Reading the interface of a minibinder for a DUF5375 protein

The target is a DUF5375 family protein from Pseudomonadota, possibly just one domain of it. The binder is a helical miniprotein of 83 residues.

Target sequence: MNINNQSCIPLEVRTAVYRRAVAQAYLDNCRETGITLNCNLSELEIAIALELEGAHVREHGTATGMEIACAMLGDMVQPTLLTDKPRLTVLGHIIMGELCQCATAATPTTTLH

Starting binder: MSEIEEKLEKRYEAYKKFFKRGGFYGKDTSIISILDDEQLDKILDFLFKILEIQHKDGDEAEELKYAKEFFKLLKKFLKEKLQ

Modelled complex:
């Protein structure tokens, strides 16, 4: 019942929902596969907003850029926001893999060869 | 061309532009951005086929099959560039 109301939610709110779903799916995937992150959920959400959404806004302007960013975030998770746990799509794995290389570089860590 | 198909085409063009400029940080820092334009076009073609399956009620097993081939092709191209 409340789910149908979410489909009418403004762009910025829908984007925030997708952003959180992507971040949570990535954290869950890392836990399941044994990958250690130096980021929590809120830090991932901030990184997604600054880097992914920012990249589209810089390229397309705020209105169009945020529409594209929201679409990309939606494509990064399985279309089942209402089921058990959101899972990353292939696009989601690629984008979050690239993003978290940057987040790792922003922290003092040992460089691997 | 339907409105849905037009929106998907614009979405895919924006994604292609994003990857071709080197994603978040430009061509010097992204692993995918070390691919040349021909290799990147092939990888993006595969990615868009996977997204199309997702949008058209595609079989989960079919999506997984294409995902495995996508990562296999990506690994091959990355090995060629890192040699």
């Amino acid at each position: 019942m409340n789910i149908n109301n979410q489909s009418c939610i403004p762009l910025e709110v829908r984007t925030a929902v997708y952003r959180r779903a992507v971040a949570q799916a990535y954290l869950d995937n890392c836990r399941e596969t044994g990958i250690t992150l130096n980021c929590n959920l809120s830090e991932l959400e901030i990184a997604i907003a600054l880097e992914l959404e920012g990249a589209h806004v810089r390229e397309h302007g705020t209105a169009t850029g945020m529409e594209i960013a929201c679409a990309m975030l939606g494509d990064m998770v399985q279309p089942t926001l209402l089921t058990d746990k959101p899972r990353l799509t292939v696009l989601g794995h690629i984008i979050m893999g690239e993003l978290c290389q940057c987040a790792t570089a922003a922290t003092p860590t040992t460089t691997l060869h | 061309m339907s409105e849905i198909e037009e929106k998907l085409e614009k979405r895919y063009e924006a994604y292609k532009k994003f990857f071709k400029r080197g994603g978040f940080y430009g061509k010097d820092t992204s692993i995918i951005s070390i691919l040349d334009d021909e290799q990147l076009d092939k990888i993006l073609d595969f990615l868009f086929k996977i997204l199309e399956i997702q949008h058209k009620d595609g079989d989960e097993a079919e999506e997984l099959k294409y995902a495995k081939e996508f990562f296999k092709l990506l690994k091959k191209f990355l090995k060629e560039k890192l040699q």

The target's site is mostly helical. Its nonpolar residues include Leu52, Met72, Val90, Leu91, Ile94 and Ile95, and around them lie the acidic Glu51, Glu59, Asp75 and Glu98. The binder meets this surface with three helices and the loop after helix 1.

Every structure here is a prediction, and every outcome is inferred from those structures without any measurement. Each variant is built from and compared with the incumbent, the best design so far. Mutations are always in the binder, and the residues they touch belong to the target.

Q: Binder Lys17 forms a salt bridge with target Glu59, and Leu51 rests against Asp75. In the loop, Tyr25 touches Glu51 and Cys102, while Ile32 grazes Ile94 and Glu98. How does K17Q/Y25V/I32R/L51K fare?

A: It ranks far lower, with no reliable placement on the target. Losing a salt bridge and an aromatic ring could both matter, but these effects cannot be separated.

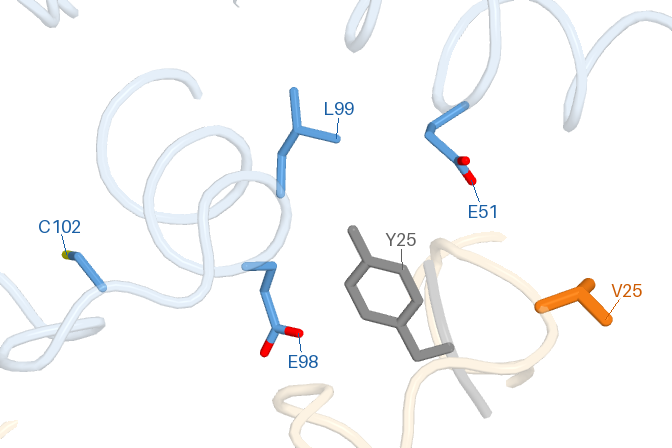
Y25V near target Glu51, Glu98, Leu99 and Cys102, with the old side chain gray, the new one orange and target residues blue. In every panel, a dashed line is a polar contact in that particular model; the description keeps to bonds found in a majority of the models.

Q: Binder Leu51 lies against Asp75, and Phe70 in helix 3 covers Val90 and Ile94. What does L51Y/F70L do?

A: The predicted effect is negative, and the binding arrangement is uncertain. Tyrosine may be too bulky at 51, or leucine may cover the nonpolar patch less well.

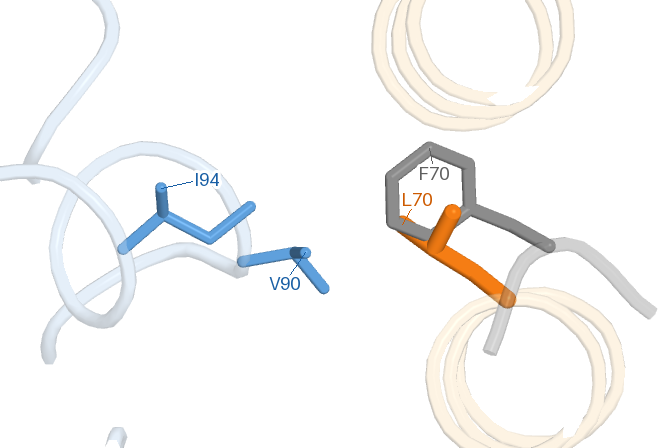
F70L beside target Val90 and Ile94.

Q: Binder Leu47 contacts Val90 and Leu91, and Phe71 also contacts Val90. What happens when they trade side chains in L47F/F71L?

A: The exchange is computed to be unfavorable and yields no dependable pose. The composition is unchanged, which suggests that where the bulk sits matters.

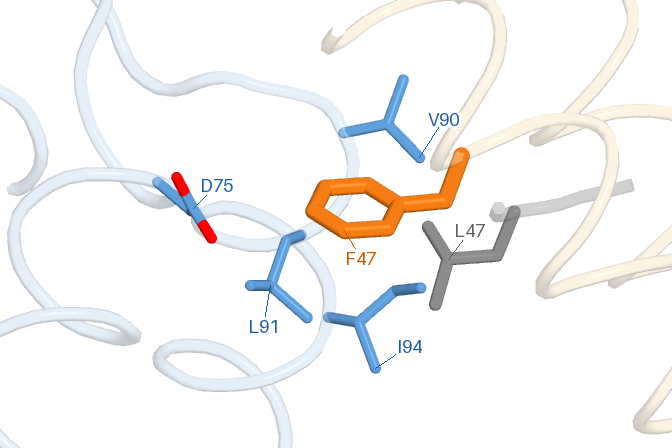
L47F with target Asp75, Val90, Leu91 and Ile94.

Q: Binder Arg11 touches Ala71 and forms a salt bridge with Asp75, which Leu51 also touches. Where does R11Y/L51T rank?

A: It ranks lower, without a trustworthy complex. Tyrosine cannot supply arginine's charge and threonine offers less nonpolar surface than leucine, so either could be responsible.

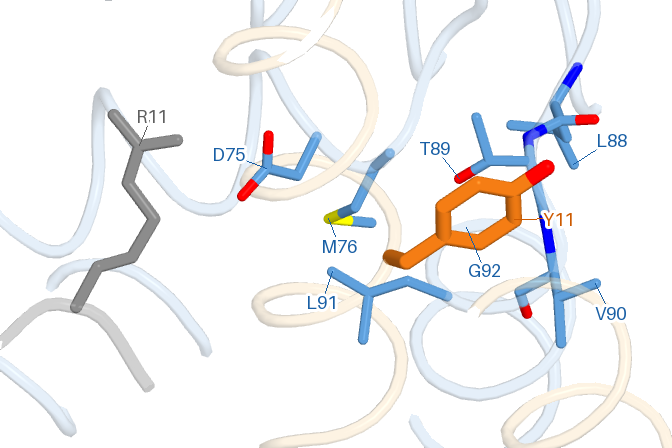
R11Y laid onto the earlier pose, near target Asp75, Met76 and Leu91.

Q: Binder Tyr15 hydrogen-bonds to Asp75 and the backbone of Ala71 and Met72, and Arg21 pairs with Glu59. Phe24 nestles among Glu51, Leu52, Ile95, Glu98 and Leu99, and Phe70 covers Val90 and Ile94. What comes of Y15W/R21L/F24Y/F70L?

A: The predicted effect is strongly negative, and the binder's position is unresolved. Removing both the tyrosine hydroxyl and the arginine charge plausibly costs polar anchors, although the phenylalanine mutations may contribute.

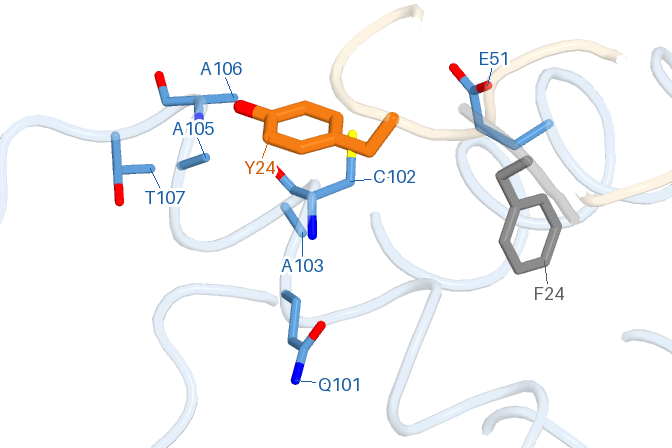
F24Y laid onto the earlier pose, near target Glu51, Gln101 and Cys102.

Q: Binder His55 hydrogen-bonds to Asp75, and Glu63 brushes Gln78. How does H55Y/E63K compare?

A: This variant ranks lower and cannot be placed with confidence. The longer tyrosine may miss histidine's bonding geometry, though the charge reversal at 63 is another candidate.

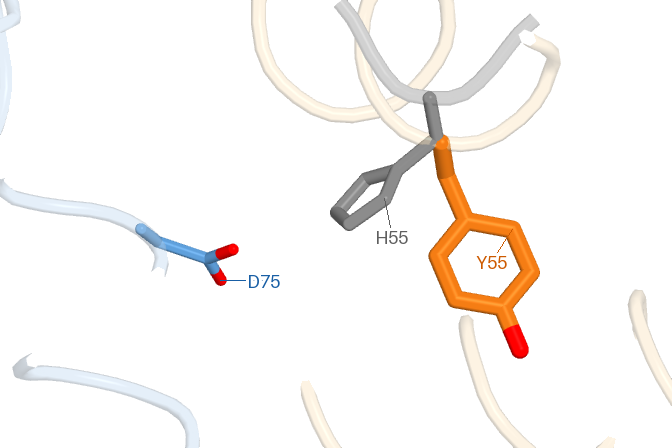
H55Y beside target Asp75.

Q: In the binder's loop, Tyr25 touches Glu51 and Cys102, and Ile32 grazes Ile94 and Glu98. What is the effect of Y25F/I32T?

A: It is computed to be favorable, and this variant becomes the incumbent. Phe25 lies against Ile95 and Glu98, Thr32 has no lasting target contact, and binder Leu51 picks up Leu91. A ring without a hydroxyl may settle more easily on nonpolar surface, but neither mutation is tested alone.

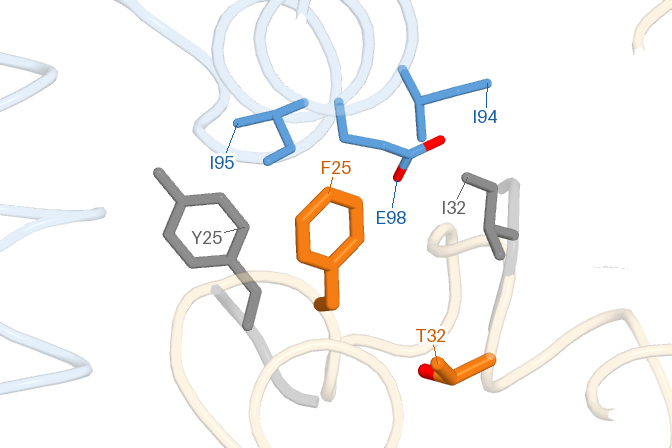
Y25F/I32T near target Ile94, Ile95 and Glu98, with the old binder laid onto the new pose.

Q: Binder Thr29 skims Glu98 and Cys102, and Glu63 now hydrogen-bonds to Gln78. What follows from T29P/E63Q?

A: The variant ranks higher, and both mutations are kept. Pro29 makes no steady contact, while Gln63 rests on Val90. The binder shifts: its Leu47 moves from Val90 to Ile94, Phe70 leaves Val90, and Tyr15 leaves Leu91. Proline may stiffen the loop, and neutral glutamine may suit a nonpolar neighbor better than glutamate does.

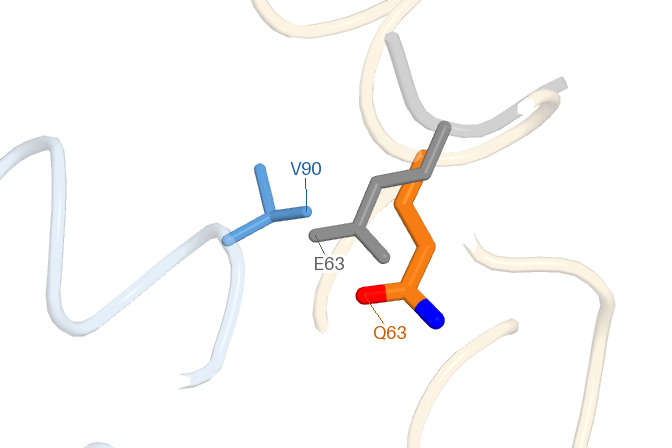
E63Q beside target Val90, with the old binder laid onto the new pose.

Q: Neither binder Lys7 in helix 1 nor Asp28 in the loop keeps a steady hold on the target. How does K7L/D28K fare?

A: The predicted effect is negative. Neither new residue engages the target, so the contacts leave this result unexplained.

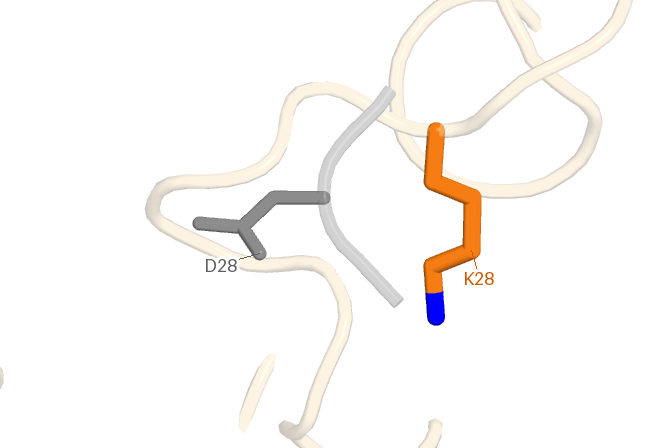
D28K, with the old binder laid onto the new pose and no target residue close enough to draw.

Q: Binder Lys27 forms a salt bridge with Glu51, while Asp28 has no regular partner. What does K27L/D28N do?

A: It ranks lower. Leu27 only brushes Glu98, Leu99 and Gln101, and Asn28 finds no partner. Such glancing contacts probably do not repay the lost charge pair.

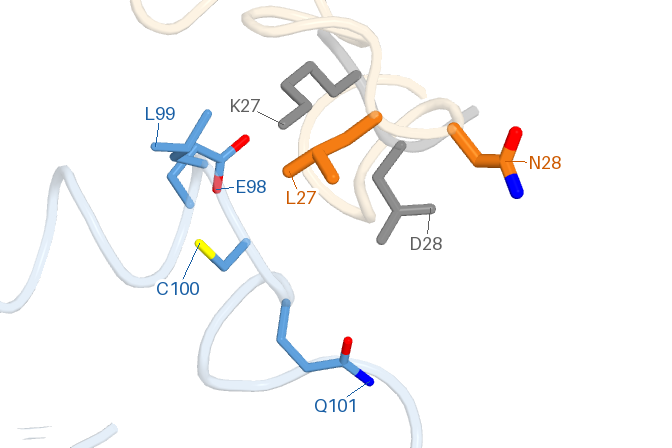
K27L/D28N near target Glu98, Leu99 and Gln101, with the old binder laid onto the new pose.

Q: Binder Ala14 in helix 1 sits against Ile68, and Asp28 remains free of the target. Where does A14E/D28V rank?

A: It ranks below the incumbent. Glu14 keeps Ile68 and hydrogen-bonds to His60, and Val28 reaches Cys102. However, the pose shifts: binder Tyr15 gains Ile95 but loses its bonds to the target backbone, and Leu51 leaves Asp75. The added contacts may not offset this rearrangement.

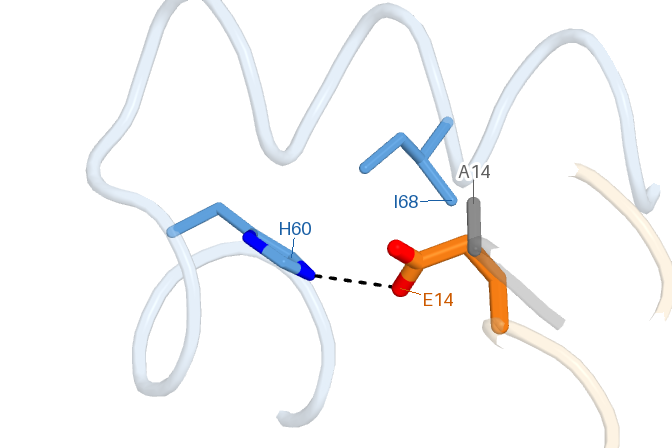
A14E beside target His60 and Ile68.

Q: Binder Phe18 sits among Leu52, Ala55, His56 and Met72, and Leu51 touches Asp75. What comes of F18L/L51R?

A: The pair is computed to be highly unfavorable, and no reliable pose emerges. Leucine may underfill the ring's pocket, and arginine may fit poorly at 51 despite the nearby acid.

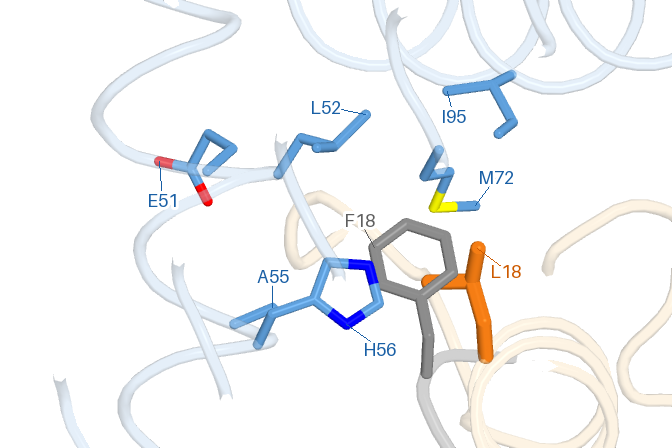
F18L among target Leu52, Ala55, His56, Met72 and Ile95.

Q: Binder Lys17 leans on Glu59, and Gln54 touches Thr89 and hydrogen-bonds to the backbone of Asp75. Asp28 and Leu74 have no steady target contact. What happens with K17S/D28K/Q54Y/L74R?

A: The predicted effect is positive, and the whole set passes into the incumbent. Ser17 hydrogen-bonds to Glu59, Lys28 grazes Ala106, and Tyr54 spreads over Asp75, Thr89 and Leu91. Arg74 forms a salt bridge with Glu98 and a hydrogen bond with Gln101. As the pose shifts, binder Ala14 leaves Ile68, and Tyr15 gains Ile95 while losing its bonds to the target backbone. Those bonds thus appear dispensable. The broader ring and new charge pair are plausible gains, though the credit cannot be divided.

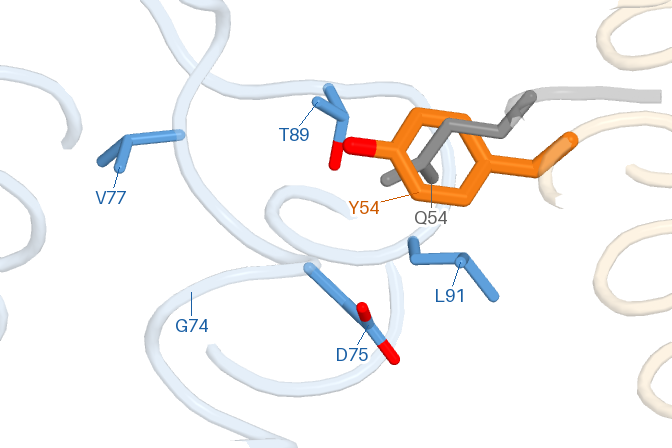
Q54Y near target Asp75, Thr89 and Leu91.

Q: Binder Ala67 lightly touches Val90 and Ile94, and Arg74 holds Glu98 and Gln101. How does A67G/R74E compare?

A: It ranks much lower, with no credible placement. Glutamate at 74 would be expected to repel Glu98, and glycine may also weaken helix 3.

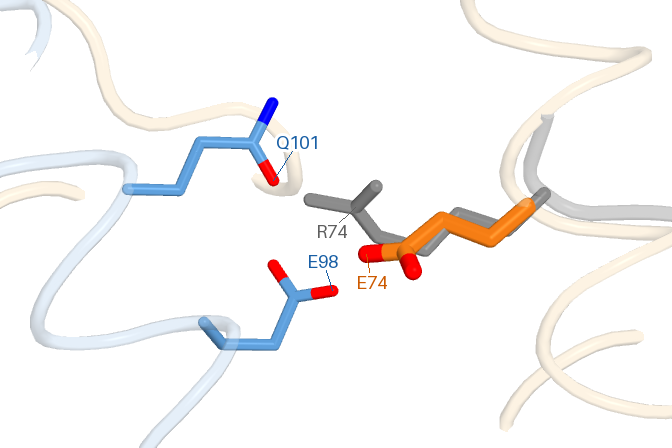
R74E laid onto the earlier pose, near target Glu98 and Gln101.

Q: Binder Arg21 forms a salt bridge with Glu59, and Phe70 rests on Ile94. What is the effect of R21K/F70Y?

A: The ranking is essentially unchanged, so the incumbent stays. Lys21 preserves the salt bridge, while Tyr70 keeps Ile94 and adds a hydrogen bond to Glu98. Retaining the charge and the ring seems sufficient, and the extra bond brings no evident net gain.

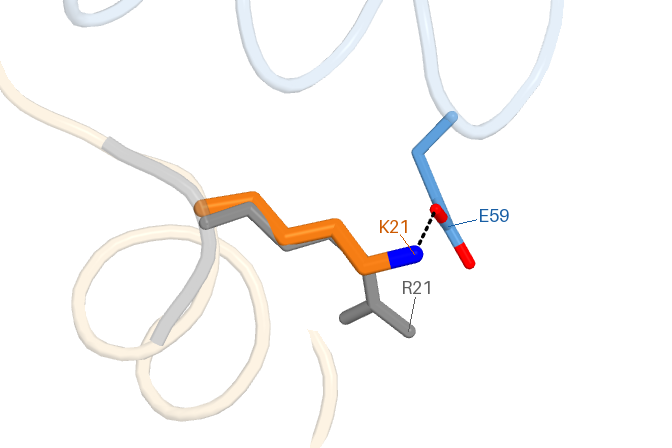
R21K beside target Glu59.

Q: In the binder's loop, Gly22 skims Glu51 and Lys28 skims Ala106. What does G22S/K28A do?

A: The predicted effect is about neutral, and neither mutation is adopted. Ser22 and Ala28 make no lasting contacts, which suggests that the original light touches contribute little.

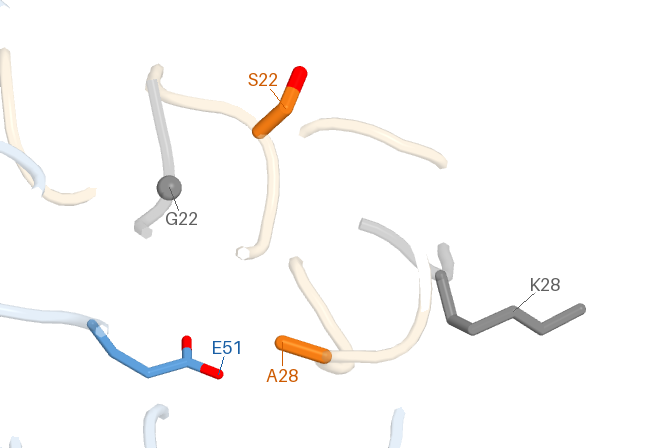
G22S/K28A with target Glu51, the old binder laid onto the new pose.

Q: Binder Ile50 in helix 2 contacts Val90 and Leu91, and Leu64 in helix 3 contacts Val90. How does I50M/L64M fare?

A: It is computed to be strongly unfavorable. Met64 keeps Val90, but Met50 touches Ile94 instead of Val90 and Leu91. Flexible methionines may fit this patch less snugly than branched side chains, even though binder Phe18 gains Leu99 and Leu47 gains Leu91.

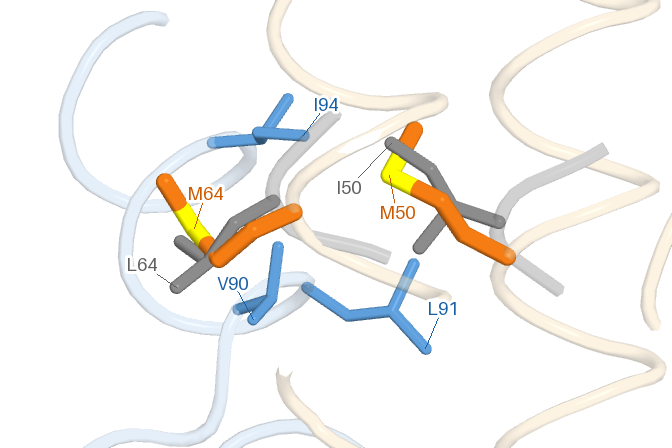
I50M/L64M near target Val90, Leu91 and Ile94.

Q: Binder Ser17 hydrogen-bonds to Glu59, Lys28 grazes Ala106, Ser30 grazes Cys102, and Leu51 rests on Leu91. What follows from S17N/K28Y/S30V/L51R?

A: The variant ranks far lower. Asn17 bonds to the backbone of Ala55, Tyr28 lies against Cys102, and Val30 brushes Glu98 and Cys102. Arg51 keeps Leu91 and forms a salt bridge with Asp75, but binder Tyr54 loses both those partners and Glu60 loses its bond to Gln78. Arginine may be crowding out the tyrosine, though the other mutations could share the cost.

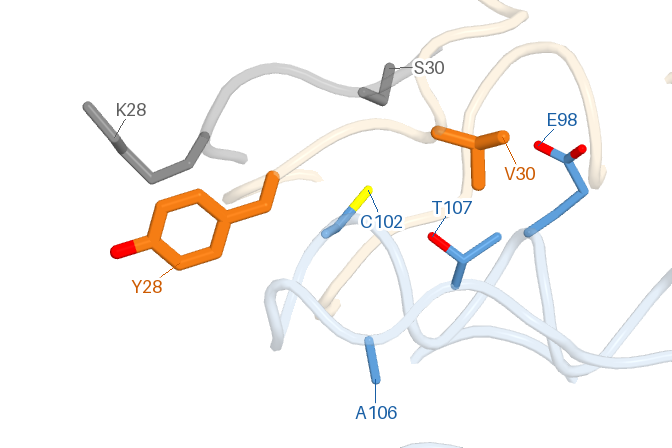
K28Y/S30V near target Glu98, Cys102, Ala106 and Thr107.

Q: Binder Phe19 lies against Ile95 and Glu98, and Lys27 now has no steady partner. What comes of F19V/K27L?

A: The predicted effect is large and negative. Neither new residue holds the target, although binder Phe24 gains Leu99. Valine is probably too short to replace the ring, but K27L also appears in an earlier lower-ranked variant and may contribute.

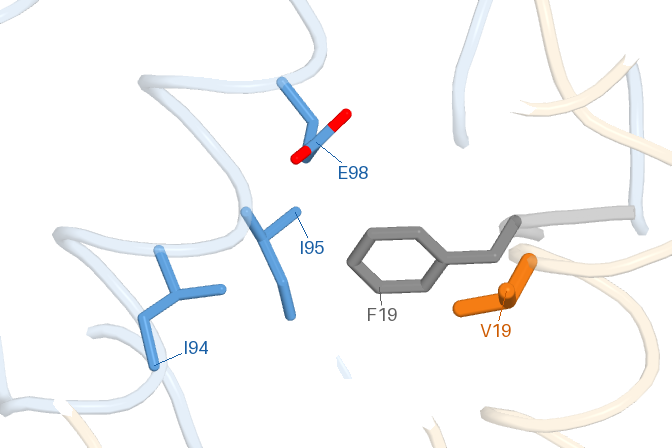
F19V near target Ile94, Ile95 and Glu98.

The best design overall carries K17S/Y25F/D28K/T29P/I32T/Q54Y/E63Q/L74R. It ranks far higher than the start, and its interface is predicted with confidence.

Final binder: MSEIEEKLEKRYEAYKSFFKRGGFFGKKPSITSILDDEQLDKILDFLFKILEIYHKDGDEAEQLKYAKEFFKLRKKFLKEKLQ

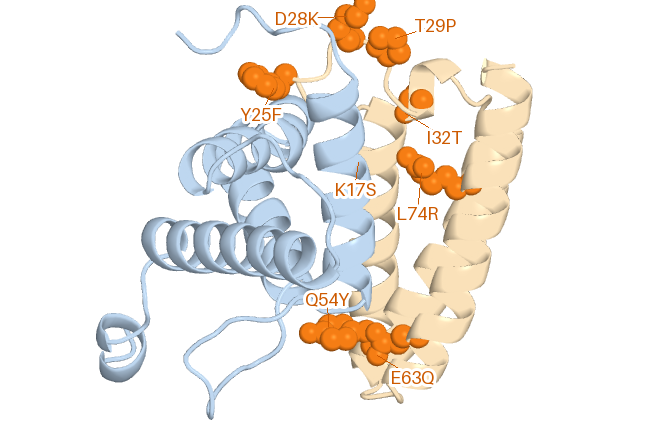
The final complex, with the target pale blue, the binder pale orange and side chains that differ from the start as orange spheres.

Because the mutations come in groups, the lessons for single positions are inferences. The predictions favor aromatic rings at binder Phe18 and Phe19, covering target Leu52, Met72 and Ile95 between them, and at Phe25, which ends up against target Leu50 and Glu51. For the target's Val90, Leu91 and Ile94 patch, they favor branched nonpolar side chains at binder 47, 50, 51 and 64, rings at 54, 70 and 71, and neutral glutamine at 63.

Around this core, the predictions favor partners for the target's acids. Binder Arg11, Tyr15 and His55 engage Asp75, Ser17 and a positive charge at 21 engage Glu59, and Arg74 engages Glu98. Lysine at 21, tyrosine at 70 and small residues at 22 and 28 appear tolerated.

They argue against shrinking the interface rings, putting methionine at 50 and 64 together, or facing Glu98 with another acid. Every variant that replaces binder Leu51 ranks lower, even one that gains a salt bridge, so a new contact is best judged alongside what it displaces.